A binder for the DUF302 domain-containing protein of Thiothrix must cover exposed leucine, valine and phenylalanine side chains without stranding the charged groups and backbone atoms that lie among them. Burying hydrophobic surface is favorable, but each polar group that loses its water needs a new partner. The designs below explore this balance in a 64-residue minibinder of two helices. All structures and binding outcomes come from a predictive model, and none is measured.

The target sequence is: MKRLKKLMLVSVLWLATAMTATGAEHGDNLKLTLVYDSPYGFEETLESLRNTIYAHNFRVFPDRYLEEGLVDEFSVNTRQVSVRFCNFSDLNAAIQIEPQVGVVLPCTITVIESEDGKVQLLTGNVKAMLTLFDNPKLTVAFQDLEKKYQAIIDEVTL

The starting binder sequence is: SLADLTDEEEDKFVAYALRKQQEAREAARNADPYSFEEMDDVNEKMMTAIVVTHLALKAIDKND

The two are predicted to dock like this:
């Protein structure tokens, strides 16, 4: 009961956040985040991720960490690193079609290690974002992006 | 440790995650989509909200 109320509140407001960011008026029952298990350790997964992104001709930006907020307030032992990357030609083309794609671009894949040592990768769900933007000129670009995400994830988790 | 949170600590973490979601919503609502600097700020806040939302949902689910 209390647990179900917390789950609903967090999930509903997360959907509201995505709708606000994309300008969507409709978006019920969307899975916004995809989670993949890594069979490797945190450092090995992170290194493989960076190398694989490079091999797909992306530019990698400086990493982002959440450690300040989580460590300061909750003493959380979970490591997380967000790797941001883009193809500048693809990014510029998408922004010309829909400037608000900047809320989900550049591309980001986050590597998370749980306290039990389990490692996961988190991505945004590109199909859900395409649905929320509701802009058919984005279809080819976002389908191509989804294929690139899947190729990177498949290679890193092989 | 997220695995060892008391009910009170779990509630505080959920509130933290909701606060980060709200910060992302406010940034997205107010940003000029033609400003790279403002949109990069929104992107950063969205990334934070994604991660803490995932961790909050895991913390809630740990007690099956």
């Amino acid at each position: 009961m209390k647990r179900l109320k917390k789950l609903m509140l967090v999930s509903v407001l997360w959907l509201a956040t995505a709708m606000t960011a994309t300008g969507a008026e409709h978006g019920d029952n969307l899975k916004l985040t995809l989670v993949y298990d890594s069979p490797y350790g945190f450092e090995e997964t992170l290194e493989s991720l960076r190398n694989t992104i490079y091999a797909h001709n992306f530019r990698v930006f400086p990493d982002r960490y959440l450690e300040e907020g989580l460590v300061d307030e909750f003493s959380v032992n979970t490591r997380q690193v967000s790797v941001r990357f883009c193809n500048f030609s693809d990014l510029n083309a998408a922004i010309q079609i829909e400037p608000q794609v900047g809320v989900v671009l550049p591309c980001t894949i986050t590597v998370i290690e749980s306290e039990d040592g389990k490692v996961q990768l988190l991505t945004g769900n590109v199909k859900a974002m395409l649905t929320l933007f509701d802009n058919p000129k984005l279809t080819v670009a976002f389908q191509d992006l989804e294929k690139k995400y899947q190729a990177i994830i498949d290679e890193v988790t092989l | 440790s997220l695995a060892d949170l008391t009910d009170e600590e779990e509630d505080k973490f959920v509130a933290y995650a909701l606060r980060k979601q709200q910060e992302a919503r406010e940034a997205a609502r107010n940003a000029d989509p033609y400003s790279f600097e403002e949109m990069d700020d929104v992107n950063e806040k969205m990334m934070t909200a994604i991660v803490v939302t995932h961790l909050a949902l895991k913390a809630i689910d740990k007690n099956d």

In the starting model, binder helix 1 runs along the target's N-terminal region and also reaches target E73 and F74. Helix 2 crosses the target's sheet, presenting D40, N43 and E44 to target R64 and R84. Each design is made from, and compared with, the current lead, which is initially this binder.

The predicted affinity of N43Q is a decline from the current lead. Binder N43, in helix 2, hydrogen-bonds to target R84 and to the backbone of target V103 and L105. Glutamine carries the same amide one methylene farther out, which may overshoot these partners in this setting. The variant cannot be placed reliably, and the replacement is dropped.

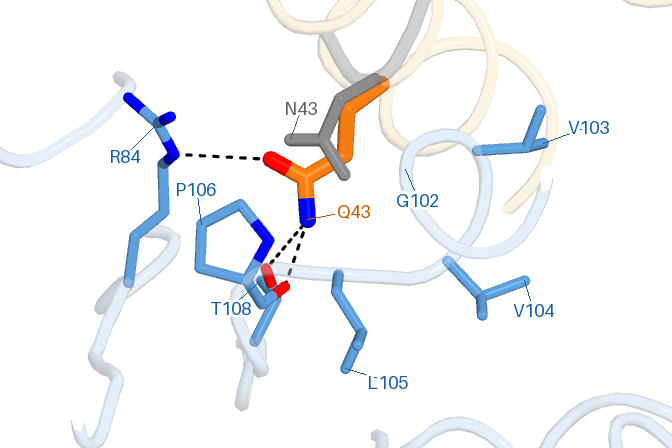
N43Q is shown near target R84, V103 and L105, with the old side chain in gray, the new one in orange and target residues in blue. Here and below, any dashes link polar atoms that lie close in one sampled model; the text counts only contacts that most of the models share.

The model suggests that F13L/R25Q hinders recognition of the target. In helix 1, F13 lies against target L70 and F74, whereas the smaller leucine reaches only F74. Binder R25 extends along target A16, T17 and T20, hydrogen-bonding to T17 and the L13 backbone; glutamine keeps A16 and bonds to the V12 backbone instead. The binder shifts, and its E10 and D11 exchange target K6 for K5. Either shortened side chain could account for the loss.

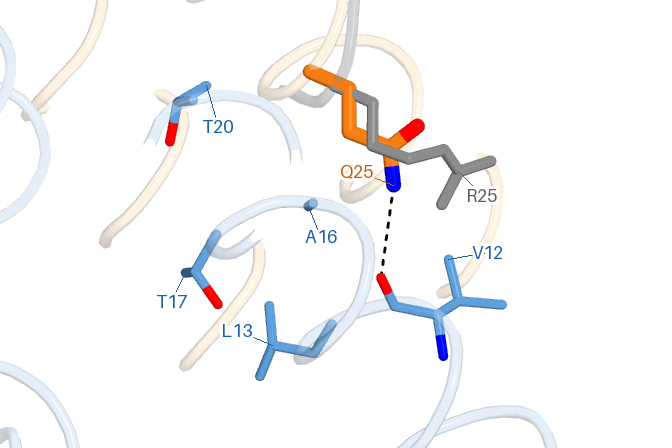
R25Q is shown with target V12, L13, A16, T17 and T20.

Introduced into the binder, Y16K/N43F/M47I/T53R gives a severely compromised predicted affinity. In the current lead, Y16 rests on target E73 and F74, M47 on target T108, and T53 on target W14. Phenylalanine cannot reproduce the side-chain hydrogen bonds of binder N43, a plausible cost, but without a dependable structure the four replacements cannot be weighed.

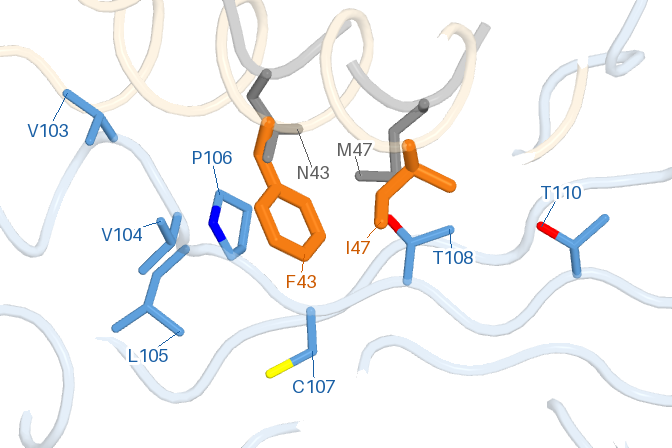
N43F and M47I are shown with target V103 to T108 and T110.

The computed effect of V42A/N43Q, judged against the current lead, is an improvement. Alanine retains the contact that binder V42 makes with target V103. The binder shifts, and Q43 hydrogen-bonds to the backbone of target G102 and L105, giving up target R84, while the backbone of binder A28 gains a bond to target Q100. Since N43Q alone is unfavorable, V42A makes the difference in this background, perhaps because a smaller neighbor lets the helix settle where the longer amide fits. Both replacements are carried forward.

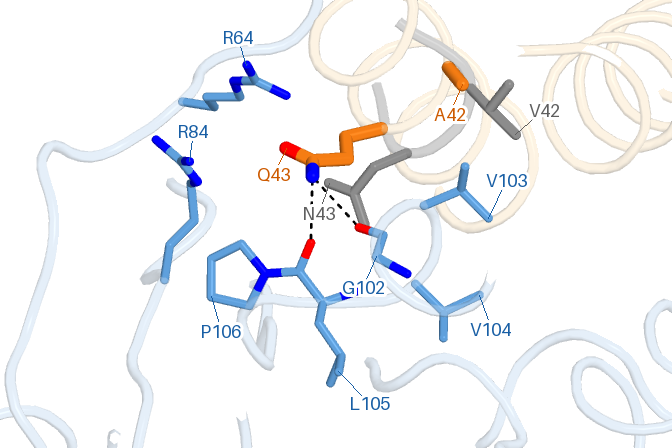
V42A and N43Q are shown with target R84, G102, V103 and L105.

Given M39S, the design is expected to fall far short of the current lead. Binder M39, early in helix 2, covers target G102 and V103, whereas serine only grazes G102. The backbone bonds from binder A28 and A31 to target Q100 also disappear, suggesting that methionine steadies this end of the interface in the present sequence.

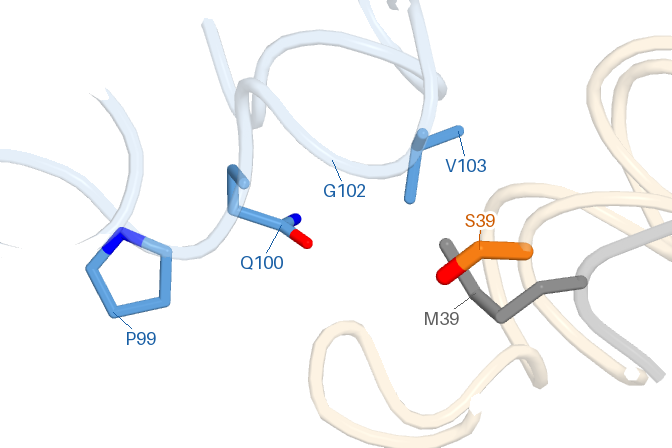
M39S is shown with target P99, Q100, G102 and V103.

For S1N/L18A/P33G/Y34W, the predicted binding verdict is unfavorable. Binder residue 1 trades a hydrogen bond to target E115 for a backbone bond to target S75. Alanine gives up most of the packing of binder L18 against target L9 and L13. In the loop between the helices, glycine similarly loosens the hold of P33 on target P99, although W34 maintains the tyrosine's contact there. Reduced hydrophobic burial is a reasonable explanation for the combined result.

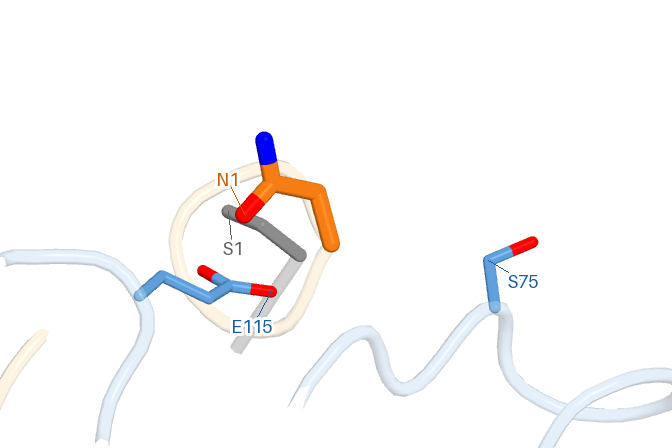
S1N is shown with target S75 and E115.

The predicted affinity of R25Q/H54A is a steep decline from the current lead. Binder R25 now lies against target W14, while H54 sits on the target's sheet among V35, I112 and L122 and hydrogen-bonds to Q120. Alanine can supply neither the ring's packing nor its polar nitrogen. That loss may matter, but it is not isolated, and the variant's placement is uncertain.

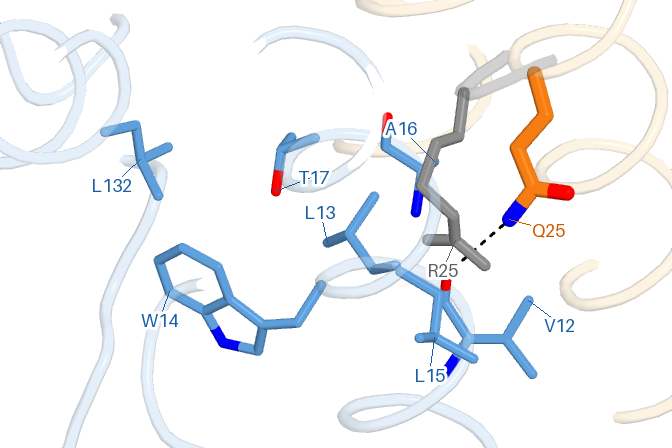
R25Q is shown with target V12 to T17 and L132.

The model suggests that L18Q/D40F/E44H/I50D greatly hinders recognition. Glutamine makes only marginal contact where binder L18 meets the target's N-terminal helix. D40F exchanges a salt bridge to target R64 for packing against target F61 and P106, and binder H44 lies against R64 without offering a negative charge. Binder I50 occupies a site formed by target L32, T33 and G124, where aspartate keeps only T33. Its hydrogen bond there probably repays little of the cost of desolvating a carboxylate.

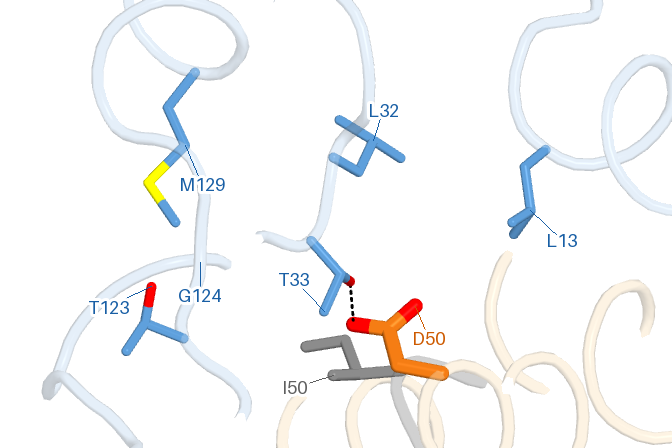
I50D is shown with target L32, T33, G124 and M129.

Introduced into helix 2, T48I gives an improved predicted affinity. The threonine only brushes target L66, and the isoleucine has no consistent target partner, so the contacts do not explain the gain. Isoleucine's greater helix propensity is one possible contribution. This design becomes the current lead.

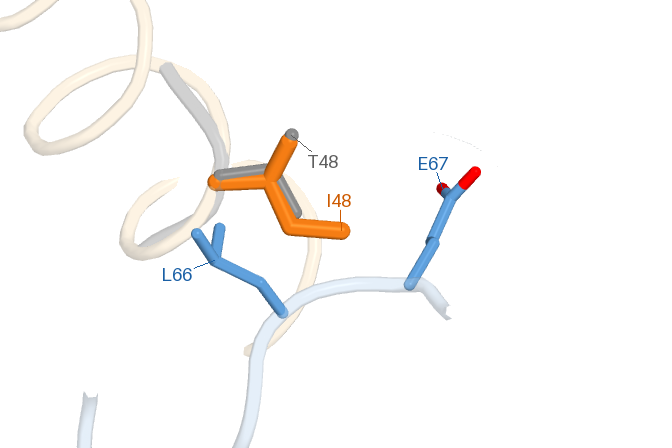
T48I is shown with target L66 and E67.

The computed effect of E10L/Q21K/A31L/E44M on binding is a large reduction. In the current lead, E10 pairs with target K5, Q21 bonds to the backbone of target L9, the A31 backbone bonds to target Q100, and E44 lies against target R64. No trustworthy arrangement emerges for the variant. Removing two acids and adding a lysine may suit these basic surroundings poorly.

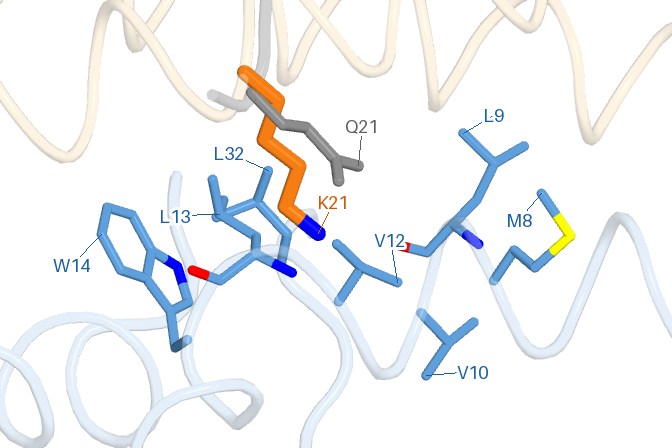
Q21K, laid onto the earlier design's pose, is shown with target L9, L13 and L32.

Given F13L/A42V/I48T/H54R, the design is expected to bind far less well than the current lead. It reverses two accepted replacements, removes the ring that binder F13 sets against target F74, and puts a long cation where binder H54 meets target V35, L122 and Q120. Any of these could contribute, and the predicted complex is too uncertain to distinguish them.

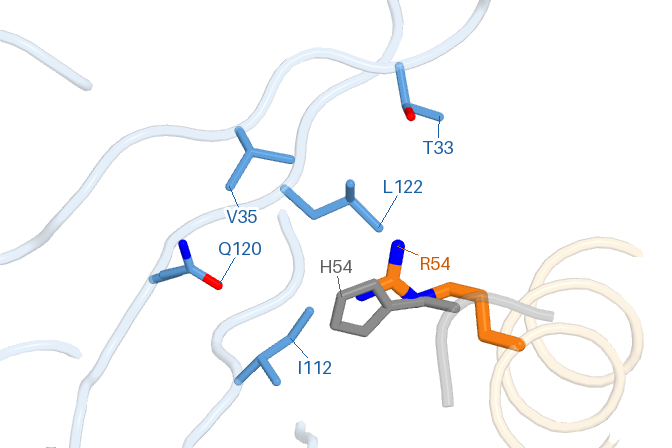
H54R is shown with target V35, I112, L122 and Q120.

For Y16K/M39S/M47E/I50L, the predicted binding verdict is favorable. Binder Y16 lies against target L70 and F74; lysine instead forms a salt bridge with target E73 and a hydrogen bond to the L70 backbone. Binder M47 simply rests on target R64, whereas glutamate pairs with that arginine, hydrogen-bonds to target S82 and fits against target L66 and T108. Leucine at binder position 50 preserves the contacts with target L32, T33 and G124, though not M129.

Binder S39 again makes little contact. Because M39S alone is strongly unfavorable in an earlier lead, the new charge pairs may compensate for it or make the methionine unnecessary, although no single replacement can be credited. All four are carried forward.

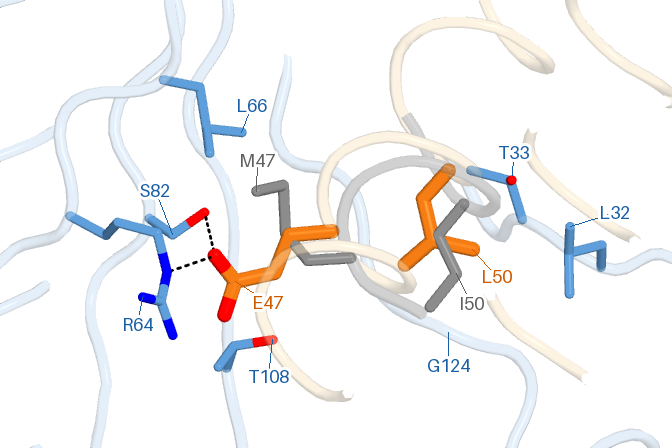
M47E and I50L are shown with target R64, S82, T108, L32, T33 and G124.

The predicted affinity of N30Y is a sharp decline from the current lead. Binder N30, at the end of helix 1, has only glancing contact with target Q100, and the variant has no reliable placement. Direct contacts do not explain so large a change, but a bulky ring might disturb the turn where binder A28, R29 and A31 offer their backbones to Q100.

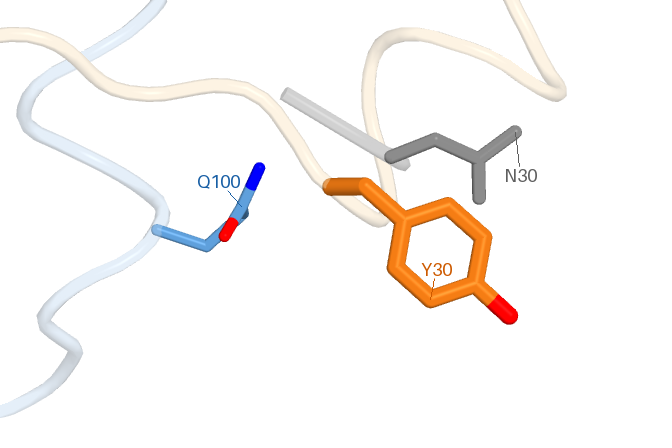
N30Y, laid onto the earlier design's pose, is shown with target Q100.

The model suggests that A28W hinders recognition of the target. Near the end of helix 1, the indole reaches a hydrophobic patch of target V103, V104 and L132. However, the backbone bonds from binder residues 28, 29 and 31 to target Q100 are lost. The added burial appears to be worth less than the close approach that alanine allows.

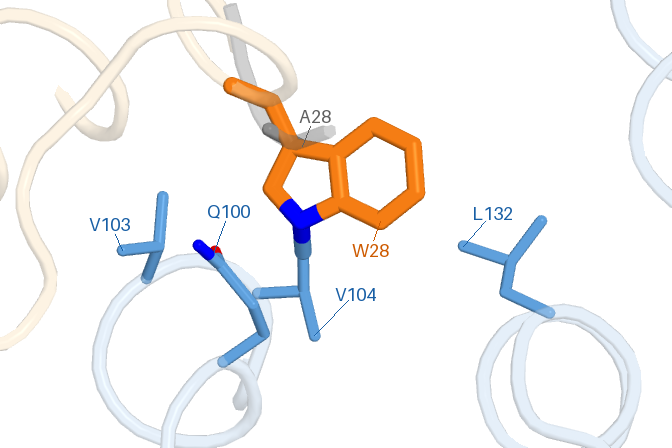
A28W is shown with target Q100, V103, V104 and L132.

Introduced together, L5T/D11Y/Q21L/V51Q gives a heavily compromised computed affinity. Binder position 5 is peripheral before and after. D11Y exchanges a salt bridge with target K5 for packing against target L9, and Q21L abandons a bond to the L9 backbone for target A16, T17 and T20. Binder V51 contacts target L70 and Q80, whereas glutamine meets target L66 and hydrogen-bonds to Q80 and S82. The binder shifts, so these new interactions may come at the expense of its overall fit.

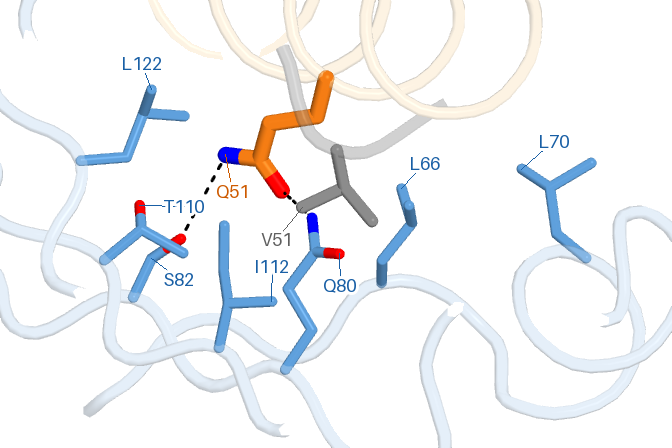
V51Q is shown with target L66, L70, Q80 and S82.

The modelled effect of K12R, judged against the current lead, is essentially neutral. Either side chain extends from helix 1 to lie against target F74, presumably using the aliphatic stem that both possess. Lysine is retained.

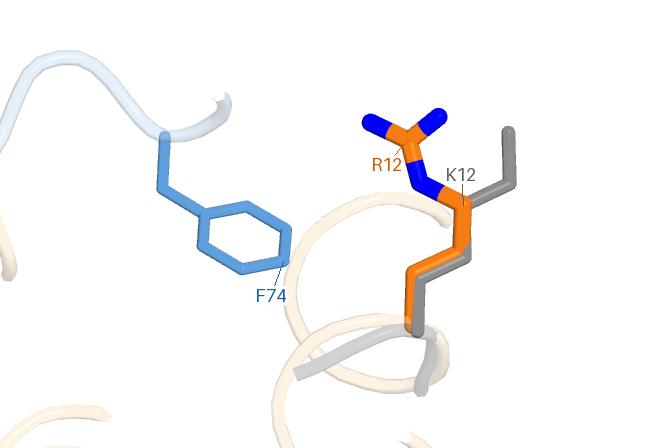
K12R is shown with target F74.

Given L2H/P33Y, the design is expected to fall short of the current lead. Binder L2 rests on target V76 and bonds through its backbone to target E115, and histidine sustains neither interaction. Tyrosine extends the reach of binder position 33 from target P99 and Q100 to G102 and V103. The binder shifts, with E10 and D11 leaving target K5 for neighboring basic residues, so a broader loop contact does not ensure a better complex.

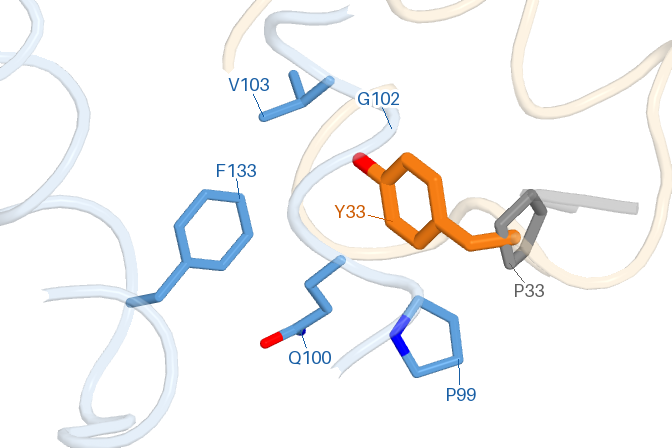
P33Y is shown with target P99, Q100, G102 and V103.

For S1V/F13R/M46F/D64E, the predicted binding verdict is strongly unfavorable. Binder residue 1 loses its backbone bond to target S75, and arginine leaves the patch of target V71 and F74 that binder F13 covers. Phenylalanine at binder position 46 keeps target M129 but exchanges L13 for W14 and G124, while the C-terminal acid remains marginal. The binder shifts and loses its salt bridges to target K5. Both the charge at 13 and the rigid ring at 46 are plausible causes.

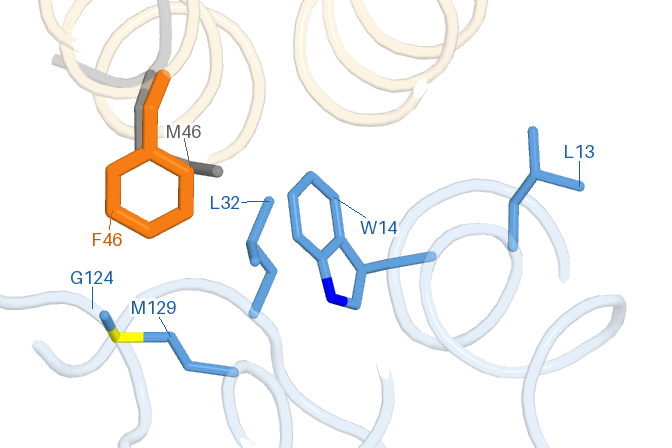
M46F is shown with target L13, W14, G124 and M129.

The predicted affinity of E9H is a large decline from the current lead. Binder E9, in helix 1, scarcely reaches target F74, while histidine settles against it. At the same time, binder K12 loses F74, K16 loses its salt bridge to target E73, and S1 loses target S75. The histidine may compete for a surface that is already well occupied.

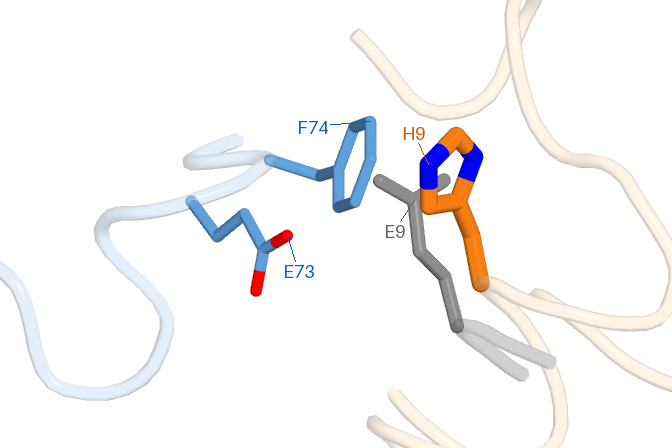
E9H is shown with target E73 and F74.

The best design overall is therefore Y16K/M39S/V42A/N43Q/M47E/T48I/I50L, which is predicted to bind far better than the starting binder and has a confidently modelled interface.

Its sequence is: SLADLTDEEEDKFVAKALRKQQEAREAARNADPYSFEESDDAQEKMEIALVVTHLALKAIDKND

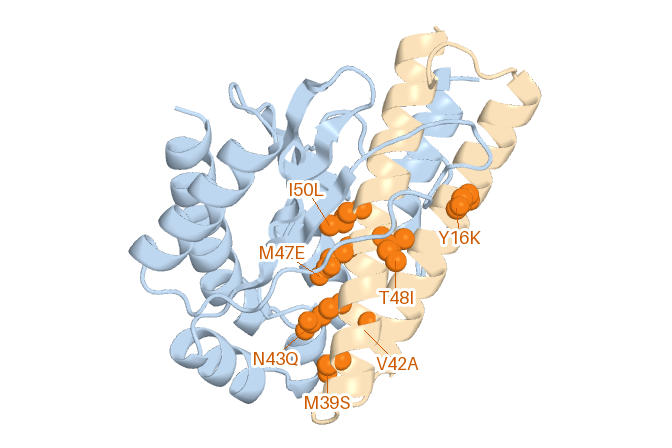
The final complex is shown with the target in pale blue, the binder in pale orange and the side chains that differ from the start as orange spheres.

The predictions favor a helix 2 that follows the changing chemistry of the target. Acids at binder positions 40 and 47 meet target R64, with D40 also reaching target R84, and glutamine at 43 bonds to the target backbone when accompanied by alanine at 42. Farther along, an aliphatic residue at 50 fits beside target L32 and T33, V51 contacts target L70, and H54 combines packing on the sheet with a bond to target Q120. Isoleucine is preferred to threonine at 48, for reasons that remain unclear.

On helix 1, the favored pattern places acids at 10 and 11 beside target K5, phenylalanine at 13 against target V71 and F74, and lysine at 16 opposite target E73, with leucine at 18 and glutamine at 21 along the target's N-terminal helix. Most of these preferences rest on grouped replacements and remain provisional. The predictions argue against aromatic bulk at binder positions 28 and 30, histidine at 9, and combinations that shrink hydrophobic contact residues or give them a charge. Across the site, they favor side chains that add an interaction while leaving the neighboring salt bridges and backbone hydrogen bonds largely in place.